# Interface changes in a nanobody designed against a RelE/StbE family toxin

The target was a bacterial RelE/StbE family addiction module toxin.

Target sequence: MPLTDTIIYDSICVMEKKYSVVLTAKTKKMIRKMPVEIQDVFTLLVEDIKQNGAILKNWRNFSALGKNKYHCHLKYNWVACWIWEKGTFIVEIYYAGSRENAPY

Starting nanobody, numbered sequentially along the chain: EVQLLESGGGEVQPGGSLRLSCAASGFAVRSADMSWYRQAPGKQREWVSIISFKGGTNYAESVKGRFTISRDNAKNTLYLQMSSLRAEDTAVYYCARVLYGADSYVSDADATYWGQGTLVTVKP

A model of the two together, with the target as the first chain:
């Protein structure tokens, strides 16, 4: 493919994601408390959800928690939890923080 | 420790150009969504531009076609090339690392780390 097509696709990819990710104000505060290295991993998780949705079997310890809830391990003892209703295109991440304090 | 340090601000005449730089330390710029914001005197801080870690870019309508965001991953530095500057572009410009990537760029509540700012003054 020409380089021009790649540049156009990159710009379109910023705007053409399949899913939206929502963070509550509480969750944003949790994320700010994580080490920056973990915030980098969290960014990759958000981008993967935007592209592929809530079922992310390639993430460490990915599992359903029941009642439309899911989790995975980010790195070390850090985890993330999200809610997704099947058939929708909105995913809410409601927890990002230590496994010790996770709501499960 | 994360630090963001803006430079390149100054005085310029209308129609002029400036390039702002934001040197990052404590993380790799290529791994993050990075934005520029600005705050004019007496106004709320407003979003200017974003570059995602994937390299996609977007701009506020007020600067589209005049400003270009870029990065040099080897120098770990974010840039804002400003041209065709207008009096309304006078502001303190901030670089920021942002949380969401490309879906929500307009709220400064999504920024996780901020620079100290660099002043751009466009003379009347």
């Amino acid at each position: 493919m020409p380089l021009t097509d790649t540049i156009i696709y990159d710009s379109i990819c910023v705007m053409e994601k399949k899913y939206s990710v929502v963070l509550t104000a509480k969750t944003k505060k949790m994320i700010r408390k994580m080490p920056v290295e973990i915030q980098d991993v969290f960014t990759l998780l958000v981008e993967d959800i935007k592209q592929n949705g809530a079922i992310l079997k390639n993430w460490r310890n990915f599992s359903a928690l029941g009642k439309n809830k899911y989790h995975c391990h980010l790195k070390y003892n850090w985890v993330a939890c999200w809610i997704w209703e099947k058939g929708t295109f909105i995913v809410e991440i409601y927890y990002a923080g230590s496994r010790e304090n996770a709501p499960y | 420790e994360v630090q963001l340090l803006e430079s390149g601000g100054g005085e310029v005449q209308p129609g002029g150009s400036l390039r702002l730089s934001c040197a990052a330390s404590g993380f790799a710029v290529r791994s993050a969504d990075m934005s520029w914001y600005r705050q004019a005197p007496g106004k709320q801080r407003e979003w200017v531009s974003i570059i995602s870690f994937k390299g996609g870019t977007n701009y506020a309508e007020s600067v589209k076609g005049r400003f270009t965001i870029s990065r040099d991953n080897a120098k770990n530095t974010l840039y804002l090339q400003m041209s065709s500057l207008r009096a309304e572009d006078t502001a303190v410009y901030y670089c920021a690392r942002v949380l969401y990537g490309a879906d929500s760029y307009v709220s400064d509540a999504d920024a996780t780390y901020w620079g100290q700012g660099t002043l751009v003054t466009v003379k009347p």

All structures and outcomes below were computed, and none was confirmed by experiment.

## A102K and A109Q

With A102K and A109Q in place, the binder was predicted to fall far short of the starting design, which remained the running best. In CDR3, A102 had only brushed target K17 and K50, while A109 had made a backbone hydrogen bond to target R32. The variant could not be placed reliably on the target. A lysine near two target lysines may have been repelled, but neither change was tested alone.

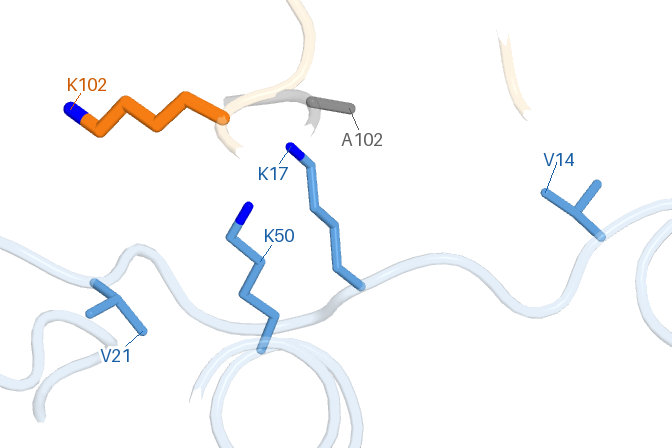
A102K near target V14, K17, V21 and K50, with the old side chain gray, the new one orange and target residues blue. In every panel, a dashed line is a polar contact in that particular model; the text goes by what most predictions agree on, which may be fewer bonds.

## S31K

After S31K, the binder was predicted to hold the target far more tightly than the running best did. In CDR1, serine had scarcely reached target D40 and T43, whereas the longer lysine lay against D40, where a positive charge plausibly suited the acidic surface. The binder also shifted, letting its T112 contact and hydrogen-bond to target Q39. S31K was carried forward.

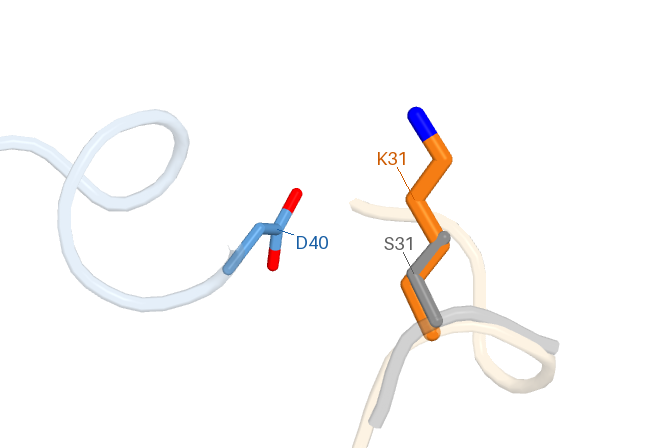
S31K beside target D40.

## D33N and Y113D

The D33N and Y113D variant looked like a large step backward in the prediction. D33 in CDR1 had only grazed target T43, while Y113 in CDR3 had rested on target V36. No dependable complex emerged. Putting a charge where an aromatic ring had covered a valine was a likely cost, although D33N may have contributed.

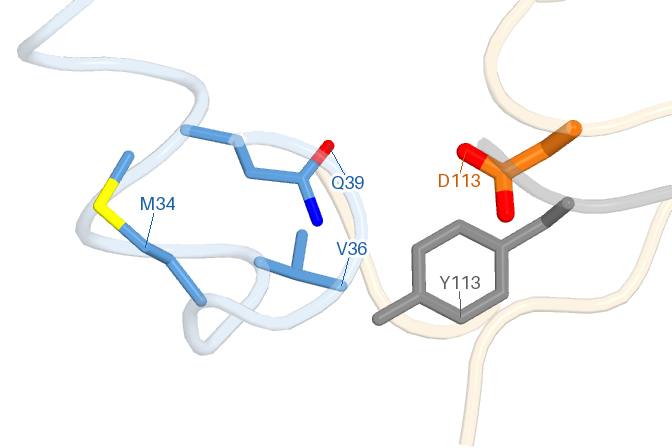
Y113D near target M34, V36 and Q39.

## K54N and T112D

With K54N and T112D in place, the modelled binder greatly underperformed the running best. K54 in CDR2 had formed a salt bridge with target E47, and T112 in CDR3 had contacted target R32 and hydrogen-bonded to Q39. The new contacts were uncertain. Asparagine lacks the charge for a salt bridge and aspartate lacks threonine's hydroxyl and methyl groups, so either change could have mattered.

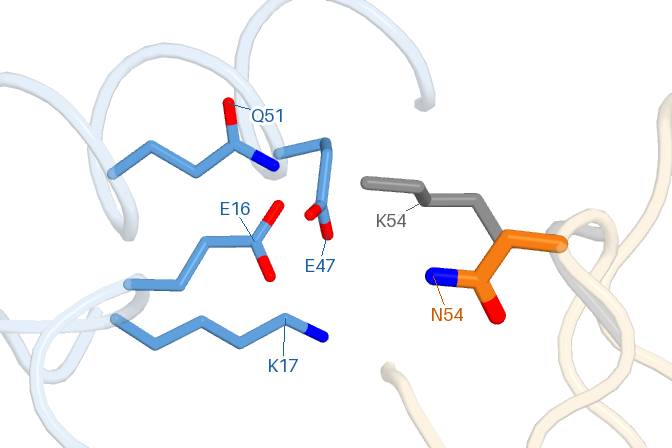
K54N laid onto the earlier pose, with target E16, K17, E47 and Q51.

## K31N

After K31N, the binder was expected to grip the target far more loosely than the running best did. The CDR1 asparagine still met target D40, but the binder moved, separating its T112 from target Q39 and its Y113 from target V36. Touching D40 was evidently not enough, which suggested that lysine's charge or reach helped set the binder's orientation.

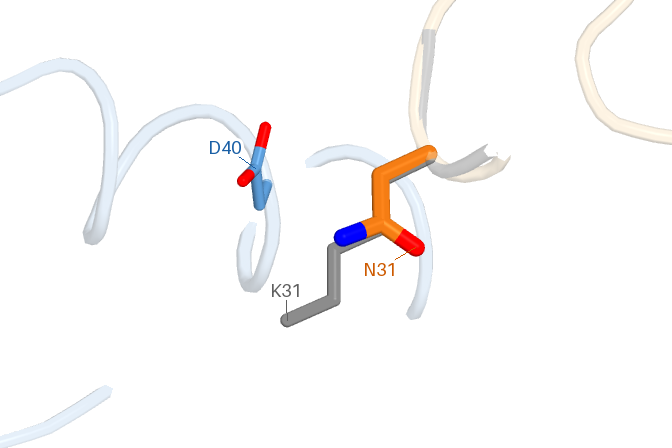
K31N beside target D40, with the old binder laid onto the new pose.

## K31S and L99N

The K31S and L99N variant came out as a large predicted setback. The first change removed the CDR1 lysine from target D40, reversing an earlier gain. The second put a polar amide in CDR3 where leucine had nestled against target L23, K28 and I31, a mostly nonpolar surface. With no trustworthy structure and no separate test, any added cost of L99N remained an inference.

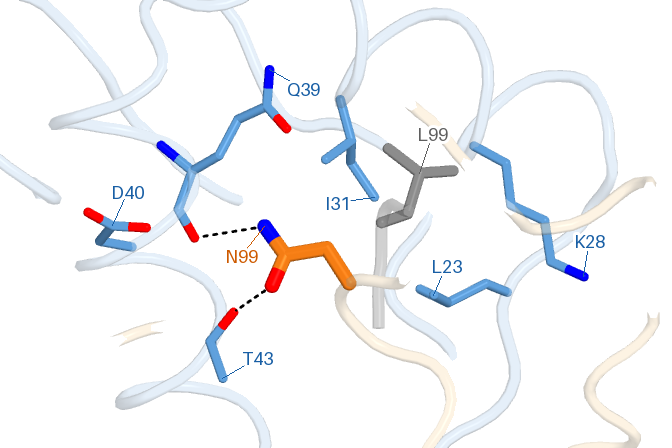
L99N near target L23, K28, I31, Q39, D40 and T43.

## F53H and Y100R

With F53H and Y100R in place, the binder was computed to perform far below the running best. F53 in CDR2 had covered target T43, L44 and E47, and Y100 in CDR3 had lain against target L23 and V46. The variant's position was unresolved. Both replacements were more polar and probably suited these nonpolar contacts poorly.

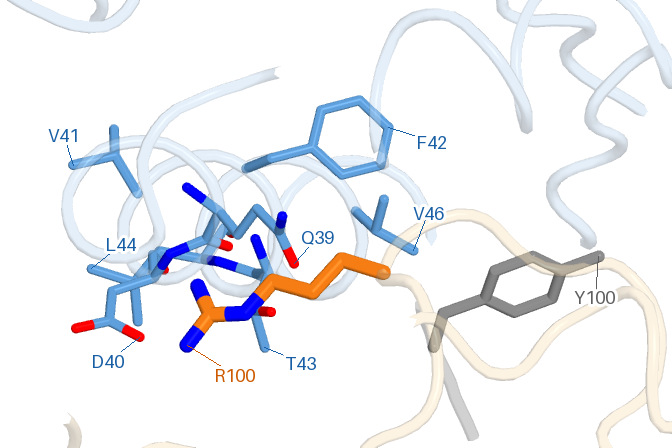
Y100R laid onto the earlier pose, with target Q39, D40, V41, F42, T43, L44 and V46.

## D33Q and Y100V

After D33Q and Y100V, predicted binding was far weaker than for the running best, and no reliable arrangement was found. Binder D33 had made only marginal contact with target T43. Valine kept position 100 nonpolar but may have been too short to reach target L23 and V46, though its effect could not be separated from that of D33Q.

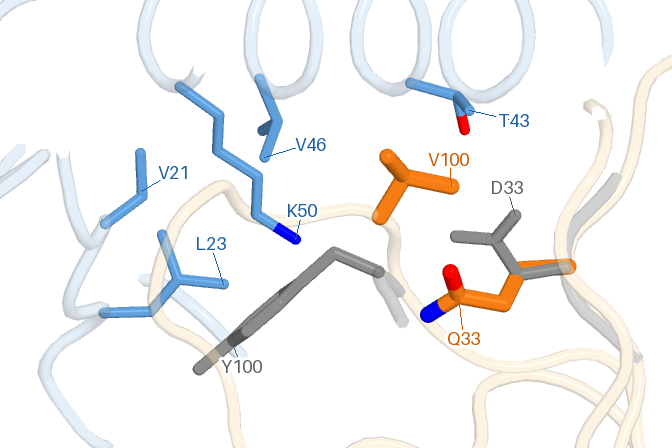
Y100V and D33Q laid onto the earlier pose, with target V21, L23, T43, V46 and K50.

## D33Y and F53L

The D33Y and F53L variant looked much worse than the running best in the model. Binder Y33 gained firmer contact with target T43 and a hydrogen bond to E47. However, L53 kept only T43 of phenylalanine's partners, losing L44 and E47, and the binder shifted so that its K54 no longer lay against E47. These losses apparently outweighed the gains.

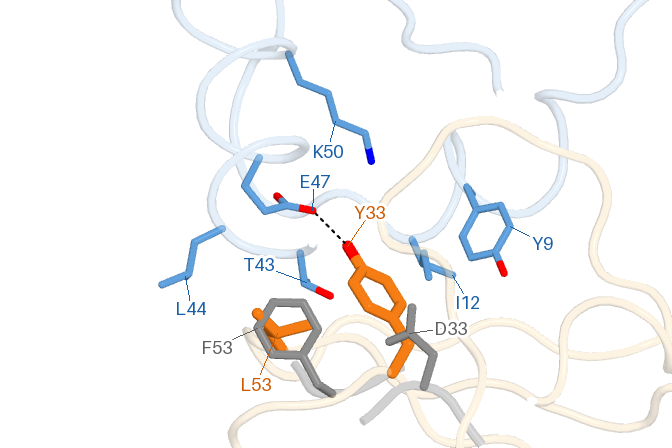
F53L and D33Y near target Y9, I12, T43, L44, E47 and K50.

## L99I and A109D

With L99I and A109D in CDR3, the binder was predicted to outperform the running best. Isoleucine preserved leucine's contacts with target L23, K28 and I31. D109 kept the backbone hydrogen bond to target R32 and added a salt bridge to K28, although binder A111 lost its own backbone bond to R32. The new charge pair was a plausible explanation, but neither change was isolated. Both were carried forward.

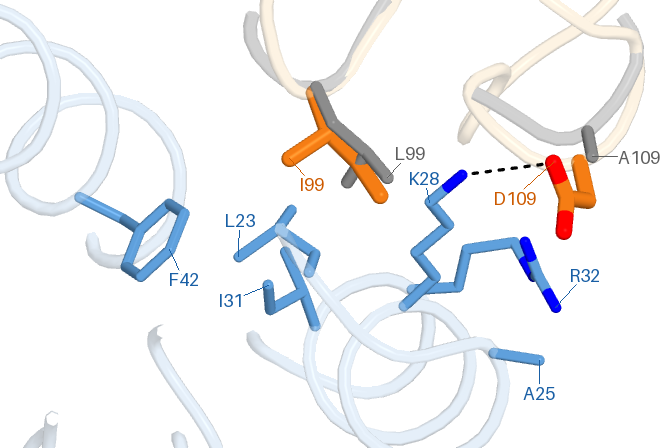
L99I and A109D near target L23, A25, K28, I31, R32 and F42.

## D109S and Y113D

After D109S and Y113D, the binder was predicted to hold on more loosely than the running best did. S109 kept the backbone bond to target R32 but offered K28 a hydrogen bond in place of a salt bridge. Target V36 lost contact with binder positions 113 and 27. Among other rearrangements, binder R97 replaced T112 in hydrogen-bonding to target Q39. The lost charge pair and the uncovering of V36 may both have hurt.

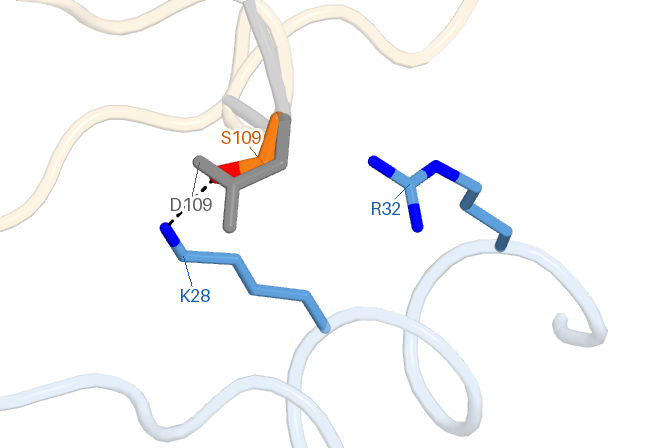
D109S near target K28 and R32, with the old binder laid onto the new pose.

## Y100F

The Y100F variant looked like a wash in the prediction and was not kept. In the running best, this CDR3 tyrosine leaned on target V46, whereas phenylalanine only skimmed L23, V46 and K50. The hydroxyl therefore seemed to contribute little.

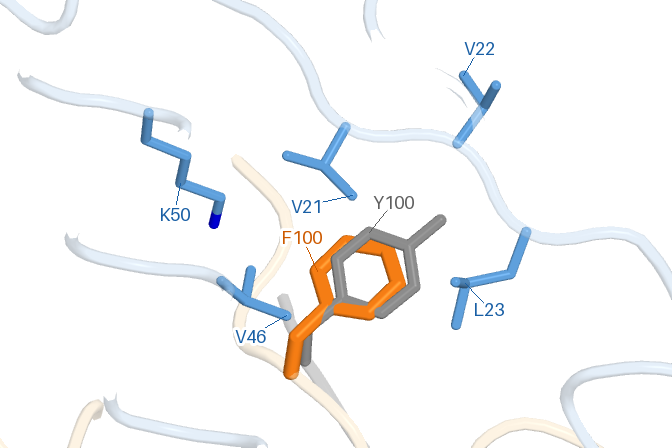
Y100F near target V21, V22, L23, V46 and K50.

## R97S and A111D

With R97S and A111D in CDR3, the binder was predicted to trail the running best by a wide margin. R97 had formed a salt bridge with target D40, while A111 had hardly met target R32. The new geometry was uncertain. Serine could not replace the charge pair, a likely cost, but a third consecutive aspartate might also have disturbed the loop.

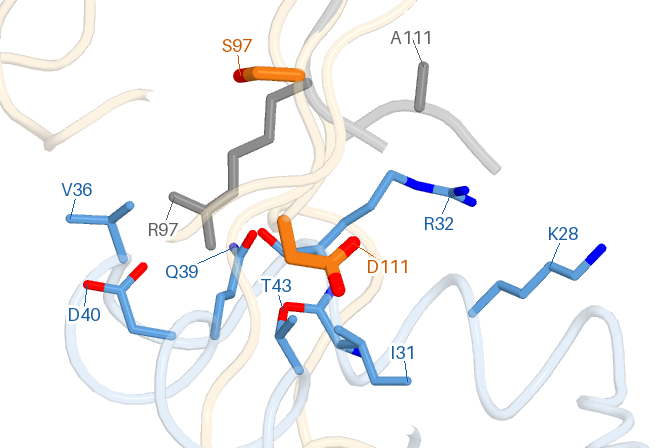
R97S and A111D laid onto the earlier pose, with target K28, I31, R32, V36, Q39, D40 and T43.

## K31E and D109L

After K31E and D109L, the modelled hold on the target was far looser than that of the running best. E31 brought a negative charge close to target D40. L109 retained the backbone bond to target R32 but gave up the salt bridge to K28. Repulsion at one site and lost attraction at the other could each have contributed.

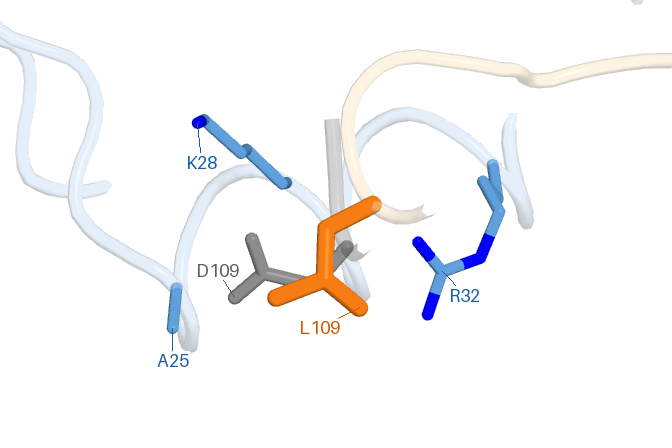
D109L near target A25, K28 and R32.

## K54H

The K54H variant appeared level with the running best in the model and was not adopted. The CDR2 histidine lost the salt bridge to target E47 and only grazed V14 and E47. Elsewhere, binder R30 met target T6, while binder K31 paired with target D5 and touched Y9. These contacts may have compensated, or the original bridge may have mattered little.

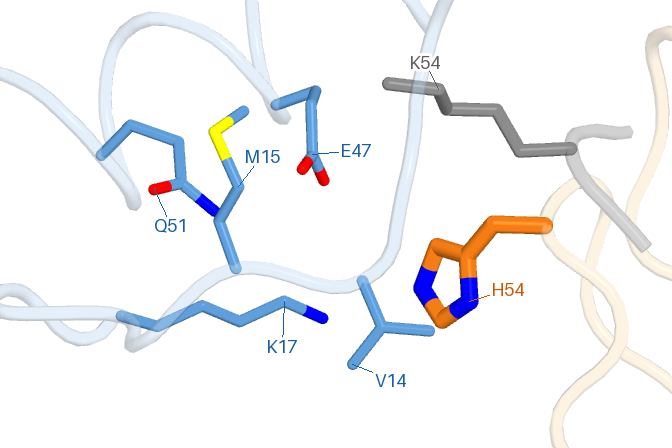
K54H near target V14, M15, K17, E47 and Q51.

## Y100M and T112A

With Y100M and T112A in CDR3, the binder was predicted to outperform the running best. Tyrosine had rested on target V46, whereas flexible, nonpolar methionine also reached V21 and L23. A112 lost the hydrogen bond to target Q39 and most contact with Q39 and R32, while binder R97 gained contact with target V36. A better fit at position 100 was a plausible reason, though neither change was tested alone. Both were kept.

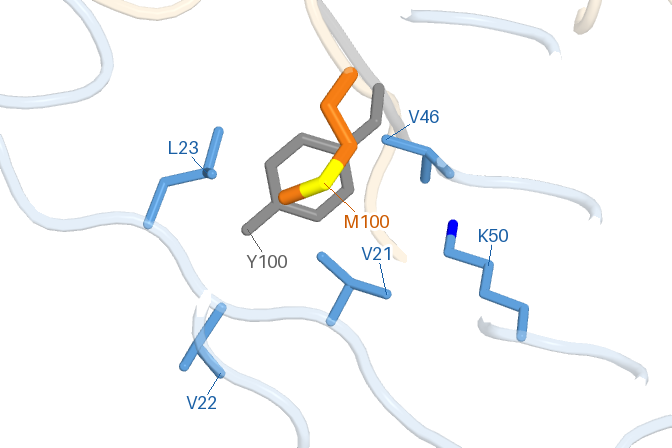
Y100M near target V21, V22, L23, V46 and K50.

## S31K, L99I, Y100M, A109D and T112A together

The best design overall carried these five changes. Its interface was confidently modelled, and it was predicted to be far better than the start.

Final sequence: EVQLLESGGGEVQPGGSLRLSCAASGFAVRKADMSWYRQAPGKQREWVSIISFKGGTNYAESVKGRFTISRDNAKNTLYLQMSSLRAEDTAVYYCARVIMGADSYVSDDDAAYWGQGTLVTVKP

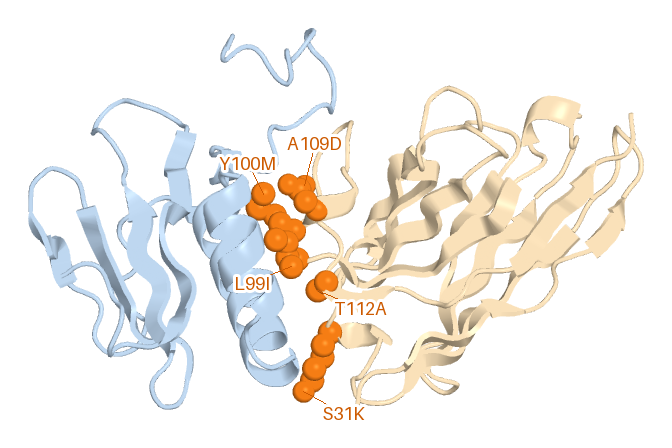
The final complex, with the target pale blue, the binder pale orange and side chains differing from the start as orange spheres.

The predictions favored charges that complemented the target's helices. The clearest case was lysine at binder position 31, which did far better beside target D40 than serine or asparagine. Binder R97 also paired with D40, while D109 and D110 paired with target K28. Binder D103 and K54 bridged to target K17 and E47 respectively, although histidine was tolerated at 54.

They also favored substantial nonpolar side chains, on evidence drawn mostly from paired changes. These were phenylalanine at binder position 53 against target T43, L44 and E47, isoleucine or leucine at 99 against K28 and I31, and methionine at 100 against V21, L23 and V46, with an aromatic ring also workable there. Binder V2, F27 and Y113 covered target V36, and the hydrogen bond from position 112 appeared dispensable.

The predictions argued against like charges facing target D40 or the target's lysines, against removing the salt bridges at binder positions 97 and 109, and against short or strongly polar side chains at 53, 99, 100 and 113.